Designing a minibinder against photosystem reaction center subunit H

A proline just past the end of a strand stood out in the binding site on photosystem reaction center subunit H from Natrialbaceae. The starting design, a 76-residue minibinder, surrounded it with a loop and two helices. All structures here were computed, and every verdict on binding came from a prediction of the interface, not a measurement.

Target sequence: MAEVLAKSLTTKSVVGVDGIEFGTVHNITLSPKSGTLHDLVVTPAEKIKSRSIDFETNGEGRLLIPIDRIKVVKDTIIVQ

Starting binder: SPVVEKIEIPANLPLPPGPGKKGIAAMLAEAAKSKLSKKERREARRFARQILRVKERDGMLMEYYQEVLAALKKLQ

Backbone model:
Amino acid sequence: MAEVLAKSLTTKSVVGVDGIEFGTVHNITLSPKSGTLHDLVVTPAEKIKSRSIDFETNGEGRLLIPIDRIKVVKDTIIVQ
Amino acid sequence: SPVVEKIEIPANLPLPPGPGKKGIAAMLAEAAKSKLSKKERREARRFARQILRVKERDGMLMEYYQEVLAALKKLQ
């Protein structure tokens, strides 16, 4: 069975349900305690820098979007 | 809300093949069988060590810890 590499996610764009582009996928994190996926790490689009968005950012200014807040639709990730 | 430690998955490692605590160990074991470059192996070992540093006895089963440790040894 072919492995799905973490870097394969970086080809996907991230968009809100209202159509606003959040940015592009940088990576994905896991919880070391449970071994489960935790956040999608998103490089924000130039014009949407953390405006009133209720998501945590890391020390490099990337958005941390909990996995339970996203749905993958082909080449796009929808943030609900 | 509670602080939850989170670690980024190295780009050239596979995503966990299944849910739960054993997913990471299976992921690392699969990577150890792969033809990884020196750099990719180093990244995988660093990732495994980060996981092992997070010890919460109530929340991390010893079996899971041991499986990650075994995978780290195979990644030399």

That proline, target P32, met binder E5, I7, I51 and V54, while binder Y64 hydrogen-bonded to its backbone. The binder's long N-terminal loop paired with the target strand at I28 and L30, then followed the target backbone from K7 to V4. Each variant was made from the best design so far, the current lead, and compared with it.

The first change, N12R, decreased predicted affinity. In the binder loop, N12 had hydrogen-bonded to target K7. An arginine there might be repelled by the lysine, but the variant could not be placed reliably enough to tell.

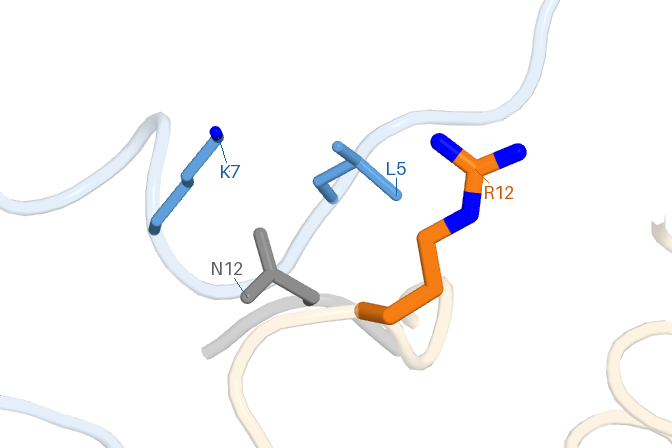
N12R laid onto the earlier pose, with the old side chain gray, the new one orange, and target L5 and K7 blue. Only one of the repeated predictions is pictured each time, with dashes for its possible hydrogen bonds; the discussion ignores those that don't recur across predictions.

With I7P, predicted affinity increased greatly, and this variant became the current lead. Like isoleucine, the loop proline lay against target P32 and kept a backbone hydrogen bond with target L30. Binder K6 lost its salt bridge to target D39 but met S31, binder P16 reached target L30, and binder G20 gained a backbone bond to target S34. Proline restricts the backbone, so it may have held the loop in a shape suited to the strand.

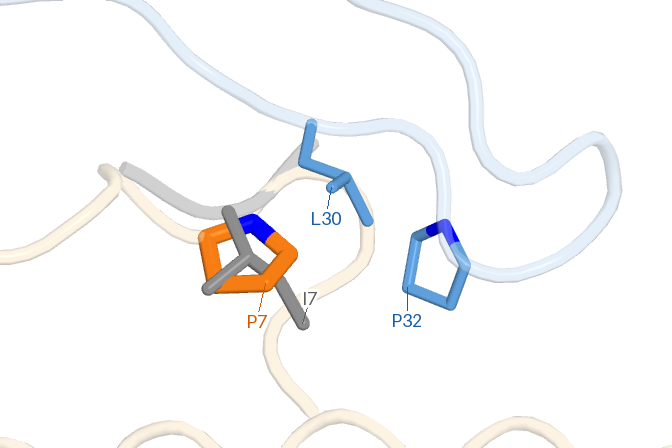
I7P beside target L30 and P32.

Combining P7L with P16W was predicted to be very damaging. These loop prolines had rested on the target, P7 on P32 and P16 on L30 and L37. No dependable pose emerged, and either a looser backbone or crowding by tryptophan could have been responsible.

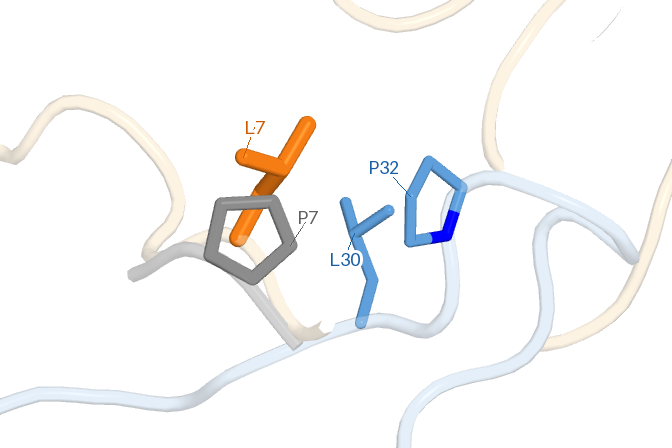
P7L with target L30 and P32.

The pair E5W and L15S was expected to reduce affinity sharply. In the binder loop, E5 had only grazed the target, whereas L15 lay against target V4 and A6 and shared a backbone bond with V4. Serine would give up that nonpolar cover, although the pose was uncertain and the tryptophan may also have mattered.

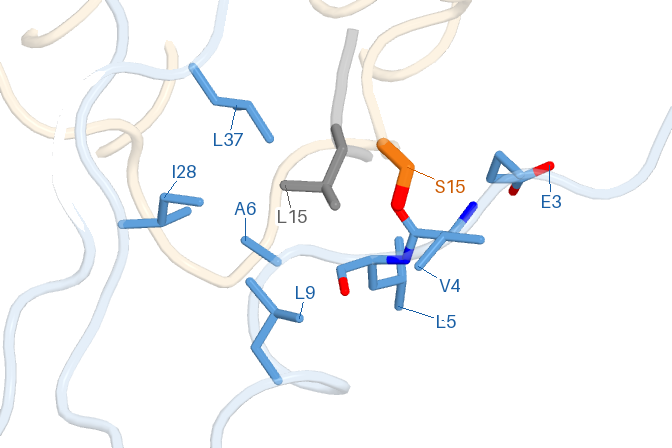
L15S laid onto the earlier pose, among target residues including V4, A6, L9 and L37.

V54I lowered predicted affinity by a large margin. From the binder's second helix, V54 had pressed on target P32. The variant had no trustworthy placement, so I can only suspect that there was little room for an extra carbon.

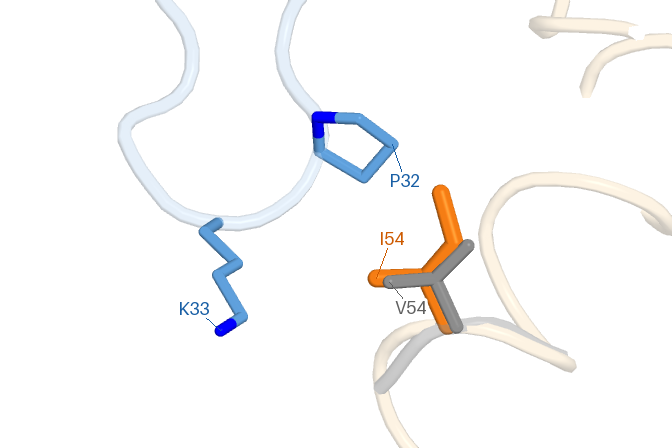
V54I superimposed on the earlier pose, near target P32 and K33.

E5Q was expected to reduce affinity. Both side chains only brushed target L30 and P32 from the binder loop, and binder D58 gained packing against target K33. The change removed a negative charge, but the contacts did not explain the decline.

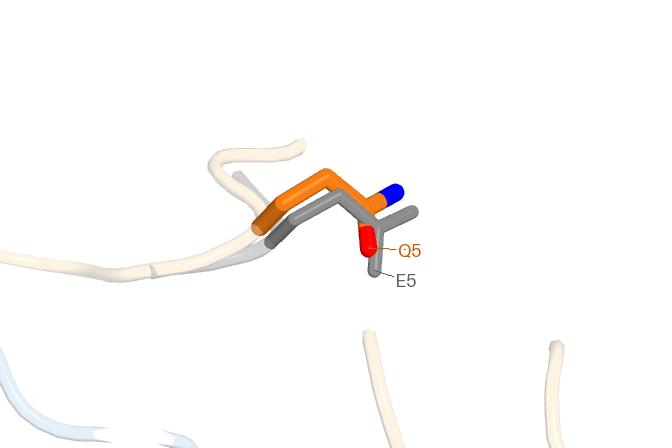
E5Q, with no target residue close enough to draw.

When K6Y and E8L were made together, predicted affinity fell steeply. Binder K6 had lain against target S31 and H38, while E8 hydrogen-bonded to target N27 and touched V41. In a shifted pose, the tyrosine met target L30 and made a backbone bond to N27, but the leucine found no lasting partner. The bond from binder I9 to target N27 disappeared, as did a salt bridge from binder D58 to target K33. Losing the glutamate's polar anchor may have let the loop slide.

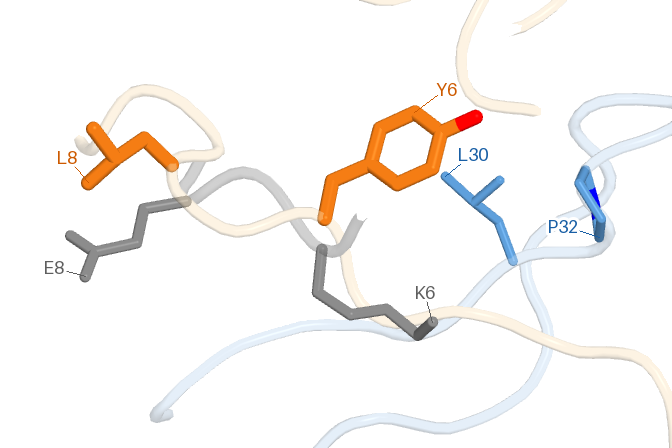
K6Y and E8L near target L30 and P32, with the old binder laid onto the new pose.

V54Y was predicted to be strongly damaging. Tyrosine still reached target P32, but the binder moved, losing its K6 contact with target S31 and its N12 bond to target K7. Together with V54I, this suggested that the helix fitted against the proline best with a compact side chain here.

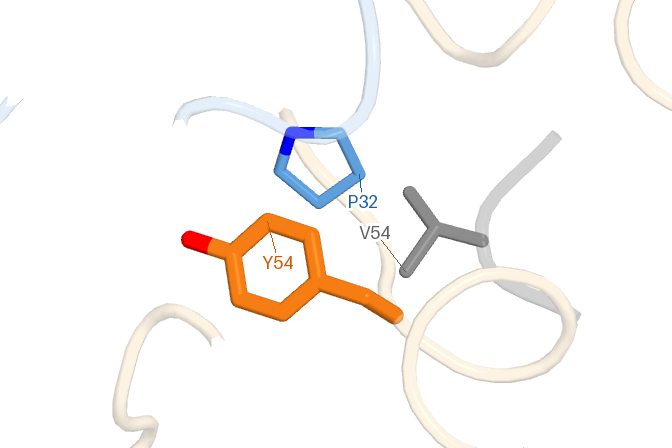
V54Y next to target P32.

A variant carrying L15W and G20H showed a large decrease in predicted affinity. These loop positions lost their backbone bonds to target V4 and S34, respectively. Tryptophan instead found a hydrophobic patch of target L9, I28, I67 and V72, while histidine made no stable contact. The shifted binder gained contacts along target K33 to G35, but its I9 no longer packed against target A6 and L30. The new contacts apparently did not repay those lost.

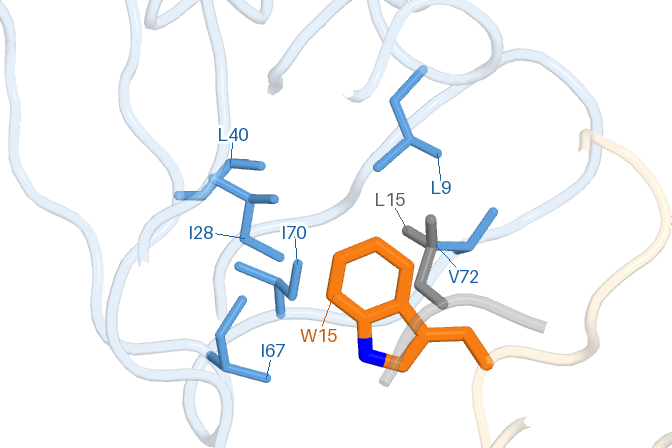
L15W among target residues including L9, I28, I67 and V72, with the old binder laid onto the new pose.

Predicted affinity decreased with K6S and E8S. The binder adopted a different pose, in which S6 made backbone bonds to target N27 and I28 in place of the lysine's contacts with S31 and H38. Binder S8 held nothing consistently. The serines were perhaps too short to keep the loop in its original register.

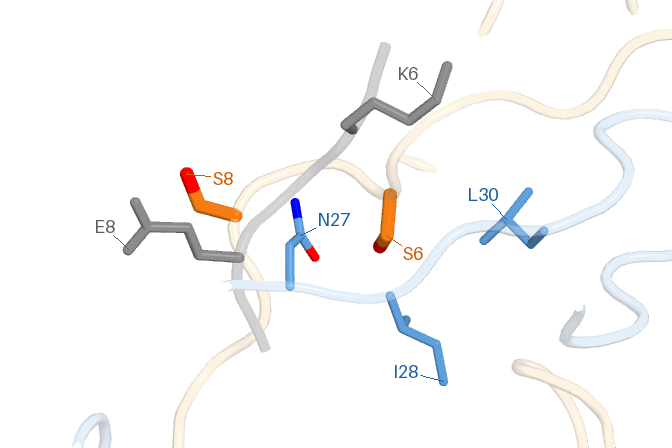
K6S and E8S with target N27, I28 and L30, the old binder overlaid on the new pose.

E8D with P19S was expected to reduce affinity greatly. Binder E8 had reached target N27 and V41, while P19 skimmed target S34 to T36. Aspartate keeps the charge but shortens the reach, and serine would loosen the loop. Without a reliable pose, both explanations remained conjecture.

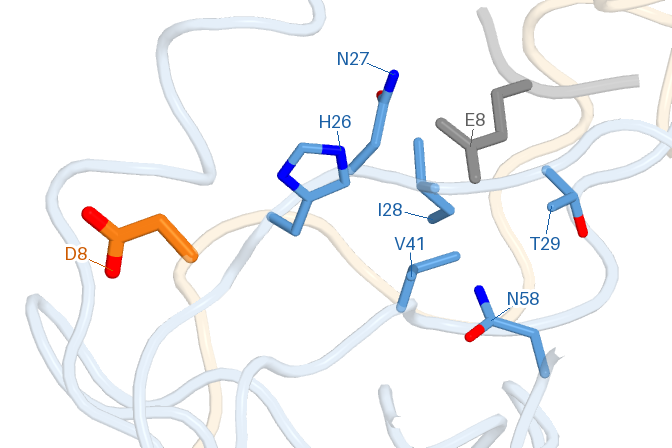
E8D laid onto the earlier pose, with target residues including N27, T29 and V41.

For P14N plus I51L, the prediction was a steep loss of affinity. Binder P14 had sat against target E3 and L5, and I51, in the second helix, against target P32. The variant's placement was unresolved. Either a more flexible, polar loop or altered branching beside the target proline could have spoiled the fit.

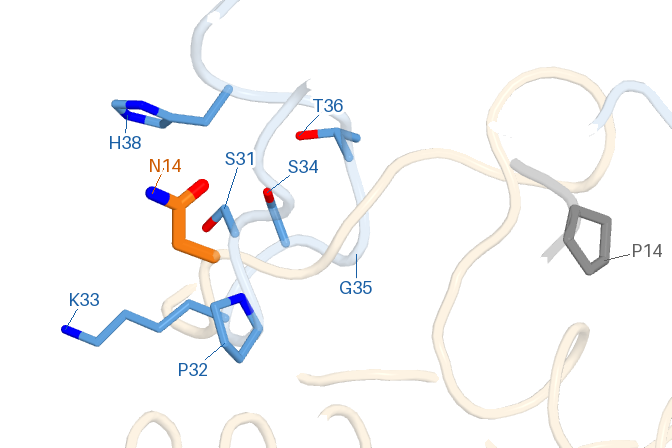
The P14N variant laid onto the earlier pose, with target S31 through T36 and H38.

K6V together with L13M was predicted to be highly damaging. Valine may have been too short to replace the lysine against target S31 and H38. Binder L13 had bonded to target A6 through its backbone, which methionine could also do, but no convincing pose was available and neither change was tested alone.

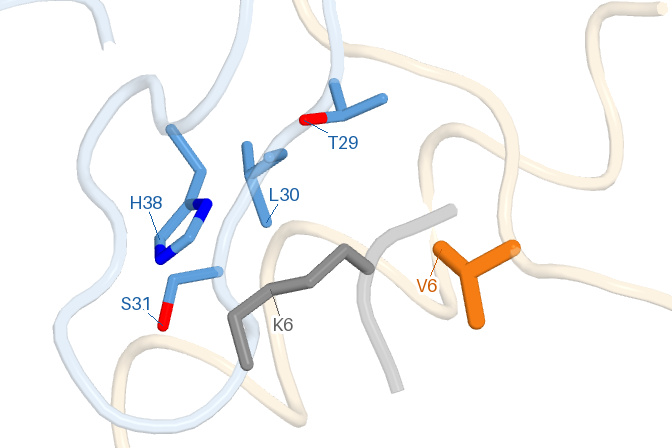
K6V overlaid on the earlier pose, near target T29, L30, S31 and H38.

K6Y together with K55A was expected to enhance affinity greatly, and both changes joined P7 in the current lead. Tyrosine kept the lysine's contacts with target S31 and H38, plausibly offering the histidine a broader, aromatic surface. In the second helix, alanine gave up the contact K55 had made with target P32, and binder D58 lost its salt bridge to target K33. Neither change could be credited alone, particularly as K6Y had fared badly alongside E8L.

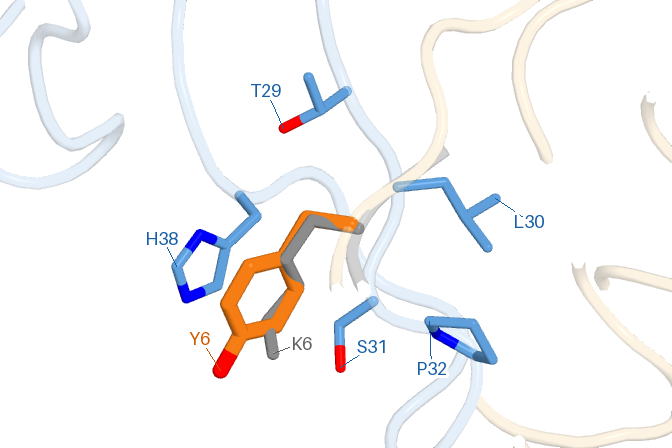
K6Y with target T29, L30, S31, P32 and H38.

Predicted affinity dropped sharply with I9V and P19L. Valine preserved the loop's backbone bonds to target N27 and I28 and still touched A6 and L30. Leucine lost the proline's light contact with target S34 to T36. Binder G20 also lost its bond to target S34, and binder M27 its contact with target L30. The proline may have shaped that turn, though the smaller valine could have contributed too.

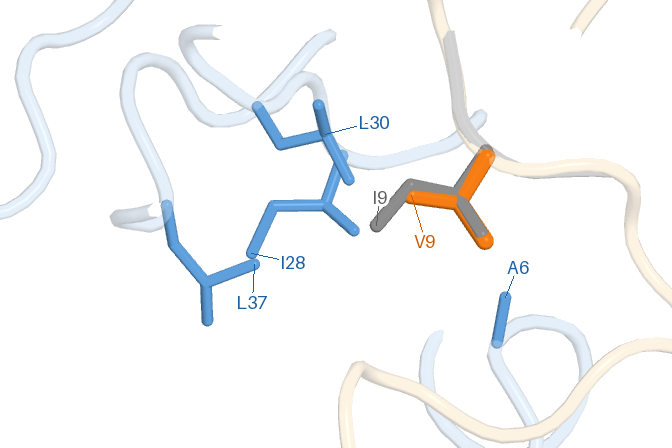
I9V among target A6, I28, L30 and L37.

G18N and L61P together brought a large decrease in predicted affinity. Binder G18 had grazed target G35, while L61, in another loop, had no persistent contact. After a shift in pose, asparagine only brushed target K71, and proline target P32 and K33. Binder L15 stopped packing against target V4, and the G20 and M27 contacts were again lost. Removing a glycine or adding a proline could each have distorted a loop.

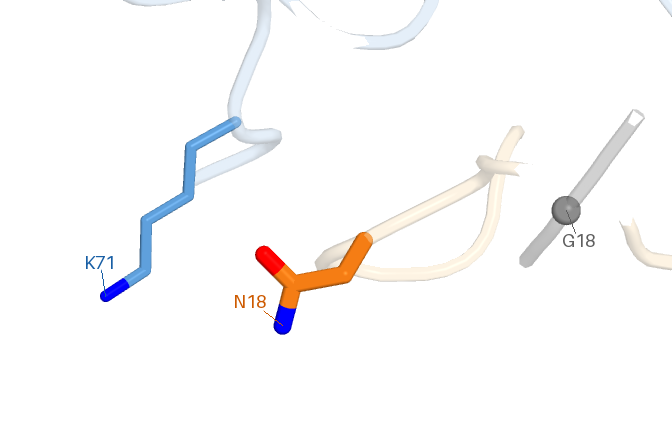
G18N near target K71, with the old binder laid onto the new pose.

The best design overall carried K6Y, I7P and K55A. Its interface was modelled with confidence, and its predicted affinity was far above that of the start.

Final binder: SPVVEYPEIPANLPLPPGPGKKGIAAMLAEAAKSKLSKKERREARRFARQILRVAERDGMLMEYYQEVLAALKKLQ

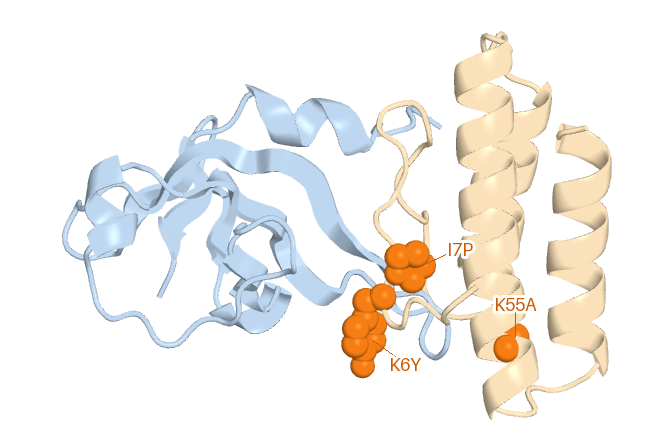
The final complex, with the target pale blue, the binder pale orange, and the side chains changed by K6Y, I7P and K55A as orange spheres.

For this target, the predictions favored a binder loop that followed the target through backbone hydrogen bonds, with proline at position 7 against target P32. Around it they favored tyrosine at 6 by target H38, in combination with alanine at 55, a long polar glutamate at 8 for target N27, and asparagine at 12 for target K7. Nonpolar binder residues carried the packing: I9, P16, I24, M27 and F47 around target L30, L15 on target V4 and A6, and I51 and a compact V54 on target P32. The predictions argued against enlarging binder position 54, placing arginine at 12 or putting glutamine at 5. Less certainly, because those changes came in pairs, they also argued against shortening E8 or replacing L15 or the loop's prolines and glycines.